# Tuning a nanobody against a sigma24 subunit

The target is the DNA-directed RNA polymerase specialized sigma subunit, sigma24, from Eubacteriales.

Target sequence: MNKEELSRFIEIEKEIKQIKEELKKIAPEYRKDAVTGSTVSFPYIAHQVKIEGYDYNSFFRKVKKIENRLNKKLEELVDTKDKITDYIYNNIPDSELRQILMYKYIDGKSSKQIGEQMGWTSRTIERRLERWSKSCR

Starting nanobody, numbered sequentially along the chain: QVQLVESGGGLVQAGGSLRLSCVVSGSISRILAIGWYRQAPGKQRELVAAIFSSGTTLYVDSVKGRFTISKDNAKKTVYLQMNSLKPEDTADYFCNLDEVYNPGSSVWGQGTQVTVSS

All structures and binding outcomes here are computational predictions, not measurements.

## T56R/Y59F

Is the T56R/Y59F mutant a stronger or weaker binder than the starting nanobody?

Prediction: Stronger, and it becomes the current lead.

In the binder's CDR2 loop, T56 only grazes target E67, whereas the longer, positively charged arginine forms a salt bridge with it. The pose shifts, and binder position 59 leaves target S41 to brush Y56. Arginine's reach plausibly helps, though either swap could contribute.

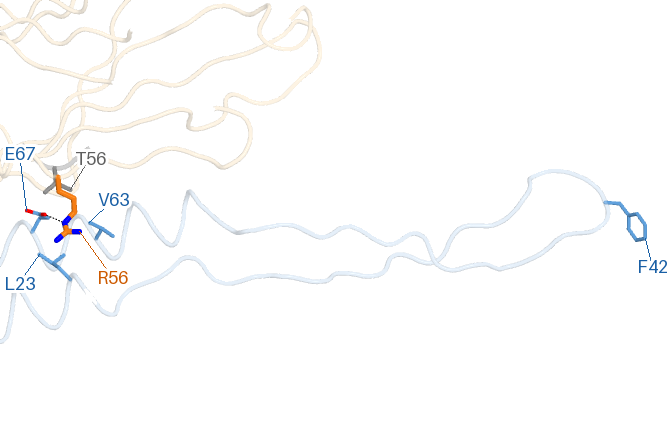
T56R near target L23, F42, V63 and E67, with the old side chain gray, the new one orange and target residues blue. These views use one predicted model apiece and draw its polar contacts as dashes; a bond that most other predictions lack is treated as absent in the text.

## S54L/R56K

Should we expect S54L/R56K to keep, gain or lose binding?

Prediction: Likely to gain binding. This is now the current lead.

Binder S54 gives up a hydrogen bond to target E67, and in a shifted pose leucine settles against L70, N71 and L74. Binder position 56 trades its salt bridge for contact with target V63. Covering the target's greasy leucines may outweigh the lost polar bonds.

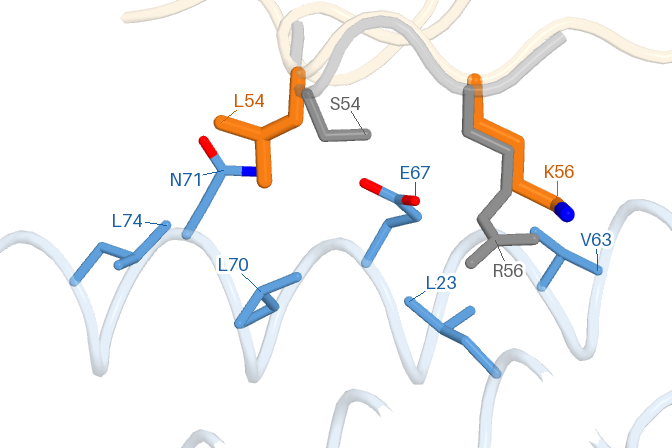
S54L/R56K beside target V63, E67, L70, N71 and L74.

## F59Y/V100I

Say we engineer F59Y/V100I into the binder. Gain, loss or no real change?

Prediction: A large loss.

Binder F59 skims target Y56, while V100 in CDR3 rests against target N71 and K72. The swaps add only a hydroxyl and a methyl group, yet the mutant cannot be placed reliably, leaving the cause unclear.

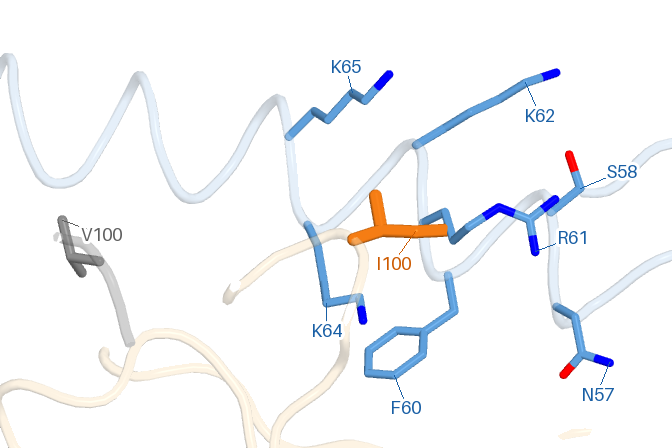
V100I overlaid on the lead's pose, with target residues including F60, R61, K64 and K65.

## A33T/S53Q

For binding, is A33T/S53Q an upgrade or a downgrade?

Prediction: A downgrade.

In CDR1, A33 sits against target F60, but threonine only brushes F60 and K64. Binder S53 hydrogen-bonds to target N71, whereas glutamine makes a backbone hydrogen bond with E67. The binder shifts, perhaps to fit the larger side chains. Its F52 and L54 gain contacts, but its L32 loses target K64 and E67, and its R30 loses a salt bridge to E75.

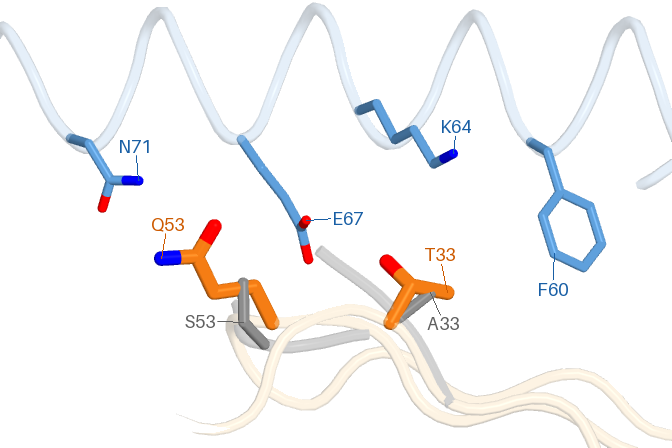
A33T/S53Q near target F60, K64, E67 and N71, with the lead overlaid on the new pose.

## L32R/L58S

Does L32R/L58S bind more strongly or more weakly than the current lead?

Prediction: Far more weakly.

Binder L32 lies along target K64, E67 and N68, and binder L58 covers target F59 and F60. No dependable pose emerges. Serine probably covers those rings poorly, and arginine may be unwelcome beside the target's lysine.

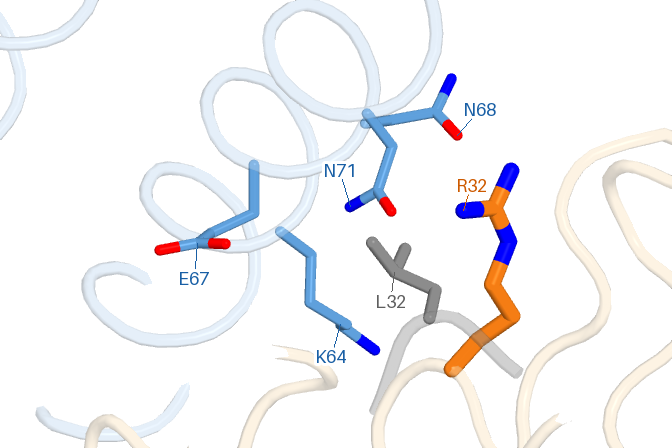
L32R on the lead's pose, near target K64, E67, N68 and N71.

## S53M/L54T/L58F

Is S53M/L54T/L58F expected to keep, gain or lose binding?

Prediction: Likely to lose a great deal.

The pose is uncertain, but the old CDR2 contacts offer clues. Methionine cannot replace serine's hydrogen bond to target N71, threonine offers target L70 and L74 less nonpolar surface, and phenylalanine may crowd target F59 and F60.

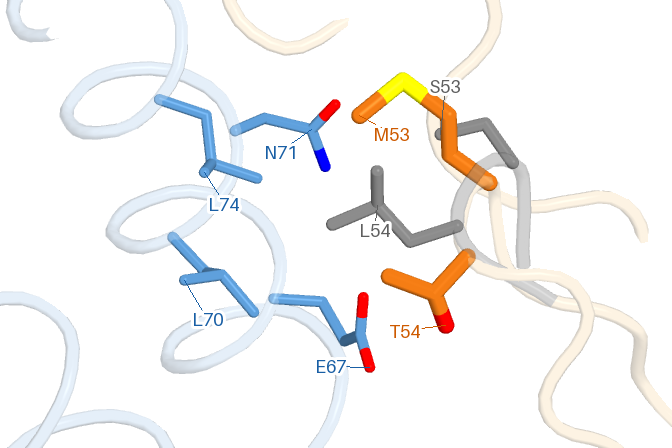
S53M/L54T on the lead's pose, near target E67, L70, N71 and L74.

## F52H/V100N

Suppose we introduce F52H/V100N. Gain, loss or no real change?

Prediction: A large loss.

Binder F52 spans target F60, V63, K64 and E67, while binder V100 meets N71 and K72. Both replacements are more polar and may suit these close contacts less well, though there is no trustworthy pose to check.

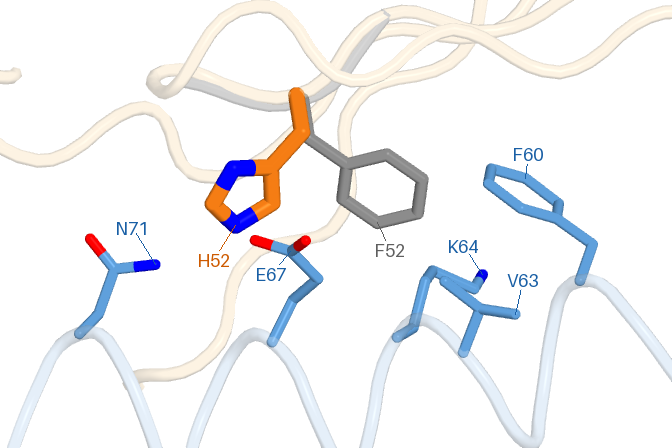
F52H on the lead's pose, near target F60, V63, K64 and E67.

## F59M/V100S

Is F59M/V100S a step up or a step down?

Prediction: A big step down.

Binder position 59 loses its light touch on target Y56, and position 100 lets go of N71 and K72. Neither finds a lasting partner. The shifted pose adds contacts elsewhere but breaks the links from binder R30 to target E75 and binder S53 to target N71.

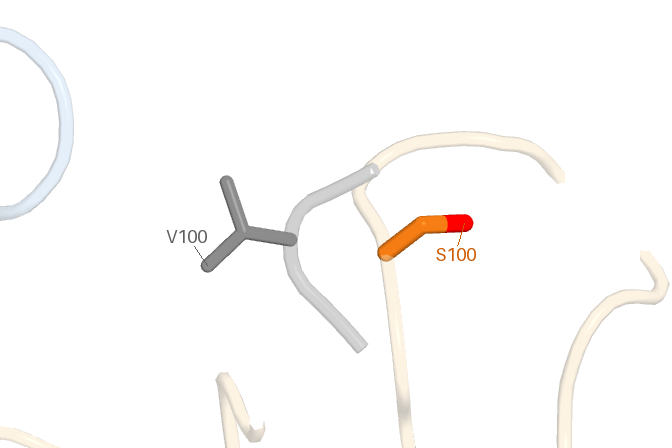
V100S with the lead overlaid on the new pose.

## L58V/F59L

Is L58V/F59L stronger or weaker than the current lead?

Prediction: Much weaker.

Binder V58 still meets target F59 and F60 and adds Y56, which binder L59 also grazes. These local contacts don't explain the drop. The accompanying shift might: despite some new contacts, binder L54 loses target L74, and binder D61 loses its hydrogen bond to target Y56.

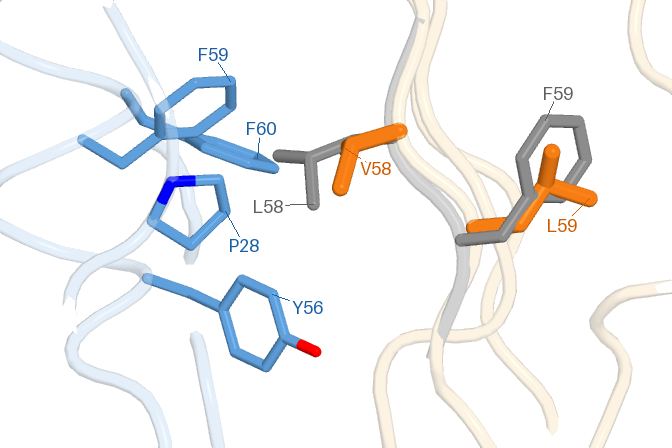
L58V/F59L near target P28, Y56, F59 and F60, with the lead overlaid on the new pose.

## K56R/D98V

Would K56R/D98V keep, gain or lose binding?

Prediction: Likely to lose heavily.

Binder K56 touches target V63, and D98 in CDR3 forms a salt bridge with target K64. The mutant's placement is unresolved. Arginine preserves a charge while valine erases one, so the missing salt bridge is a reasonable suspect.

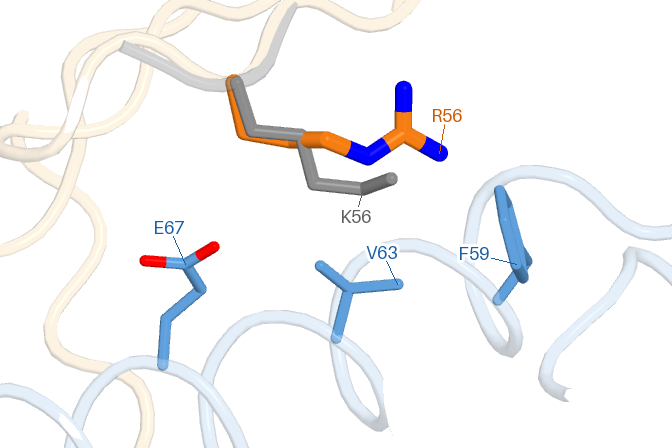
K56R on the lead's pose, near target F59, V63 and E67.

## D98E/V100A

Say we build in D98E/V100A. Gain, loss or no real change?

Prediction: A large loss.

Glutamate keeps the negative charge that pairs with target K64, but its extra length may spoil the geometry. Alanine offers target N71 and K72 less surface than valine. Without a credible pose, both remain guesses.

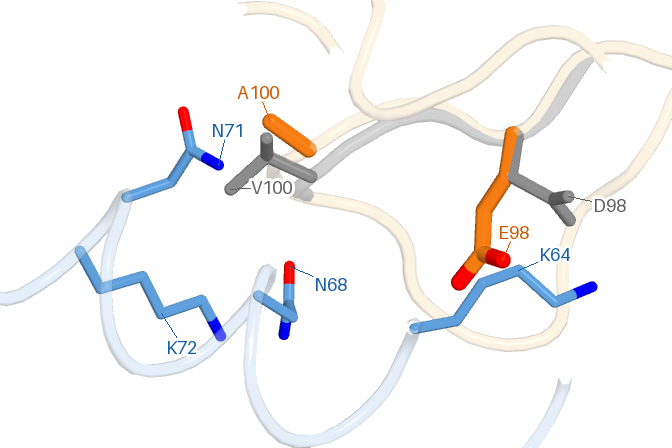
D98E/V100A on the lead's pose, near target K64, N68, N71 and K72.

## F52A/Y101G

Does F52A/Y101G upgrade or downgrade binding?

Prediction: A severe downgrade.

The binder loses the F52 ring that lies across target F60 and V63, and the Y101 side chain that leans on target K72 and hydrogen-bonds to E75. No clear pose results, plausibly because such tiny replacements leave gaps.

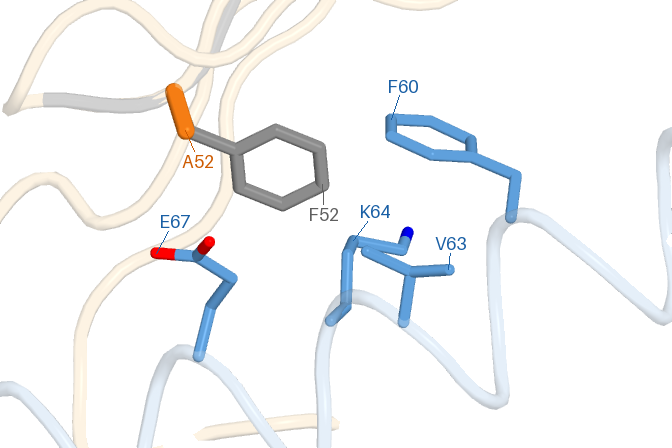
F52A on the lead's pose, near target F60, V63, K64 and E67.

## R30N/Y101K

Is R30N/Y101K a stronger or weaker binder than the current lead?

Prediction: Far weaker.

Binder R30 and Y101 both engage target E75. Neutral asparagine cannot keep arginine's salt bridge, and although lysine could pair with E75, target K72 may repel it. The modelled complex is too uncertain to tell.

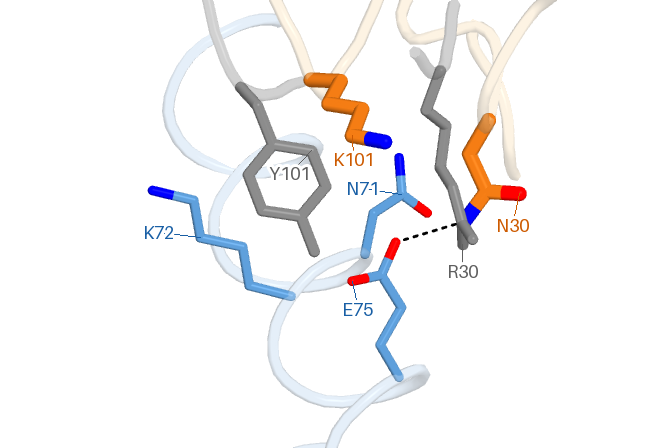
R30N/Y101K with target N71, K72 and E75.

## A50G/L54I/D98Y

Should A50G/L54I/D98Y keep, gain or lose binding?

Prediction: Likely to lose a lot.

Glycine removes the methyl group touching target F60, isoleucine reshapes the side chain facing L70 and L74, and tyrosine removes the charge opposite K64. Any of these could hurt, and the new contacts cannot be assigned.

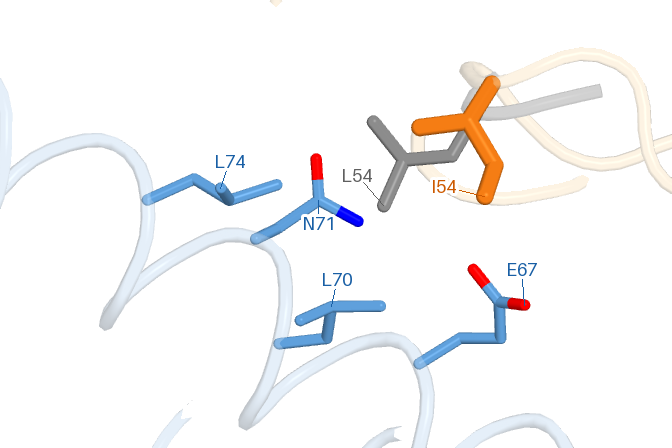
L54I on the lead's pose, near target E67, L70, N71 and L74.

## F52L/L54G/D98V

Suppose we make F52L/L54G/D98V. Gain, loss or no real change?

Prediction: A large loss.

These swaps shrink the side chain over target F60 and V63, delete the one against L70 and L74, and neutralize the partner of K64. No convincing pose appears, perhaps because several footholds weaken together.

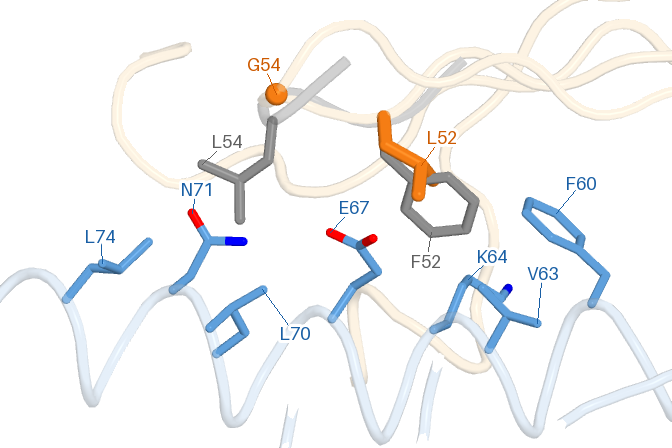
F52L/L54G on the lead's pose, near target F60, V63, K64, L70 and L74.

## K56R/F59Y

For binding, is K56R/F59Y an upgrade or a downgrade?

Prediction: Neither; a sideways move. The current lead stays.

Binder position 56 exchanges target V63 for contact with L23 and a salt bridge to E67, while position 59 still skims target Y56. Tolerance of this pair suggests that their earlier partners, D98V and V100I, are the damaging swaps in those mutants.

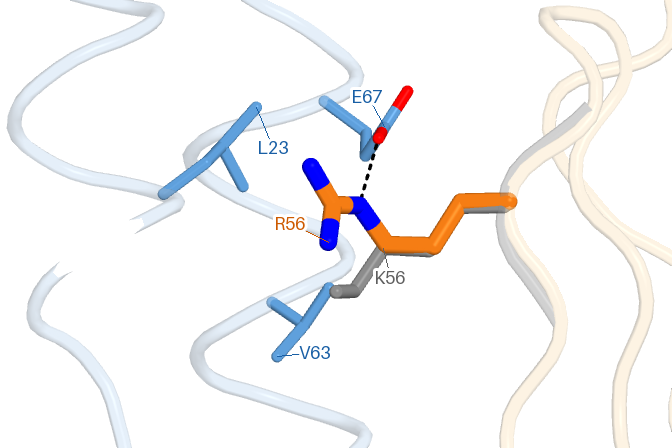
K56R beside target L23, V63 and E67.

## K56R/L58I/N102R

Is K56R/L58I/N102R stronger or weaker than the current lead?

Prediction: Stronger, and it takes over as the current lead.

Binder R56 leaves target V63, lies against L23 and E67, and hydrogen-bonds to the L23 backbone. Binder I58 keeps target F59 and F60 and picks up V63, so the two swaps may complement each other. Binder position 102 has no persistent target contact before or after, though an indirect contribution remains possible.

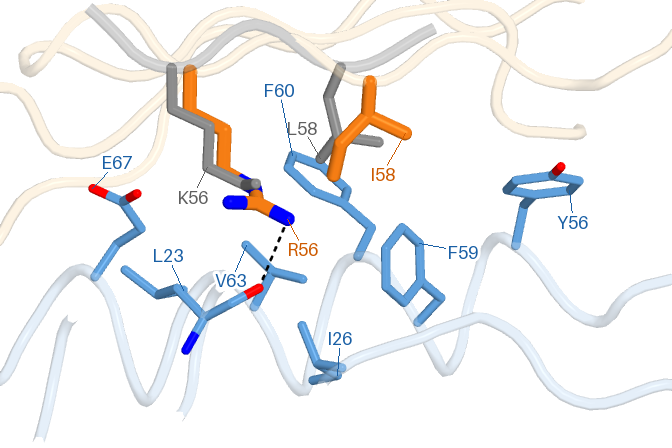
K56R/L58I among target L23, I26, F59, F60, V63 and E67.

## L54S/I58L

Do we expect L54S/I58L to keep, gain or lose binding?

Prediction: Likely to lose heavily, so the current lead stands.

Binder S54 regains its hydrogen bond to target E67 but abandons L70, N71 and L74. Binder L58 holds target F59 and F60 but drops V63, and binder A33 loses F60. A hydrogen bond seems poor compensation for that much nonpolar contact.

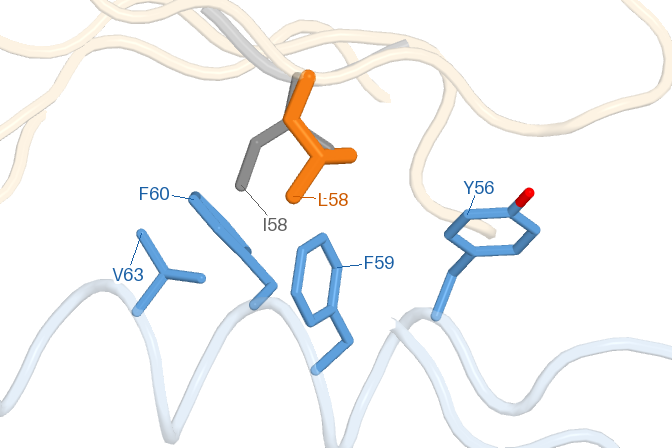
I58L beside target Y56, F59, F60 and V63.

## What this target wants

The best design comes from the K56R/L58I/N102R mutant. It differs from the starting nanobody by S54L/T56R/L58I/Y59F/N102R and is predicted to bind far better, with a confidently modelled interface.

Final sequence: QVQLVESGGGLVQAGGSLRLSCVVSGSISRILAIGWYRQAPGKQRELVAAIFSLGRTIFVDSVKGRFTISKDNAKKTVYLQMNSLKPEDTADYFCNLDEVYRPGSSVWGQGTQVTVSS

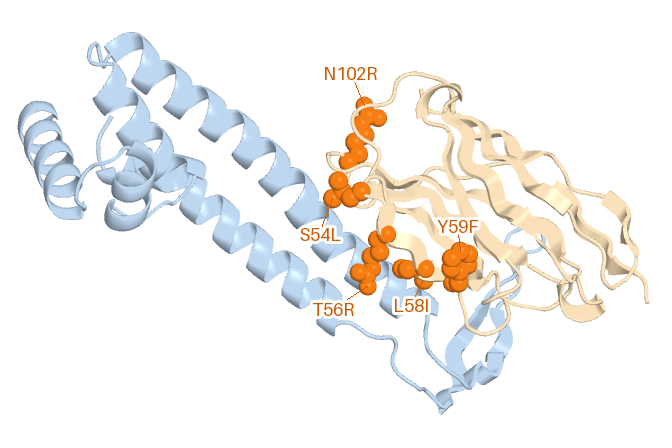
The final complex, with the target pale blue, the binder pale orange and side chains changed from the start as orange spheres.

The predictions favor nonpolar CDR2 side chains along the target's helical face: an aromatic F52 over target F60 and V63, leucine at 54 against target L70 and L74, and isoleucine at 58 across target F59, F60 and V63. Binder A33, Y37, L47 and A50 also surround target F60, while binder L32 and V100 lie against more polar stretches of the helix.

The favored polar pairings are binder S53 with target N71, D61 with Y56, D98 with K64, and Y101 with E75. Binder position 56 accommodates either long, positive side chain, with arginine reaching target L23.

The predictions disfavor mutants that shrink the nonpolar anchors or make them polar, enlarge binder A33 and S53, or replace D98, V100 or Y101. Even conservative changes at 98 and 100 appear in mutants that fare badly. Because every mutant combines swaps, these preferences for individual positions remain inferences.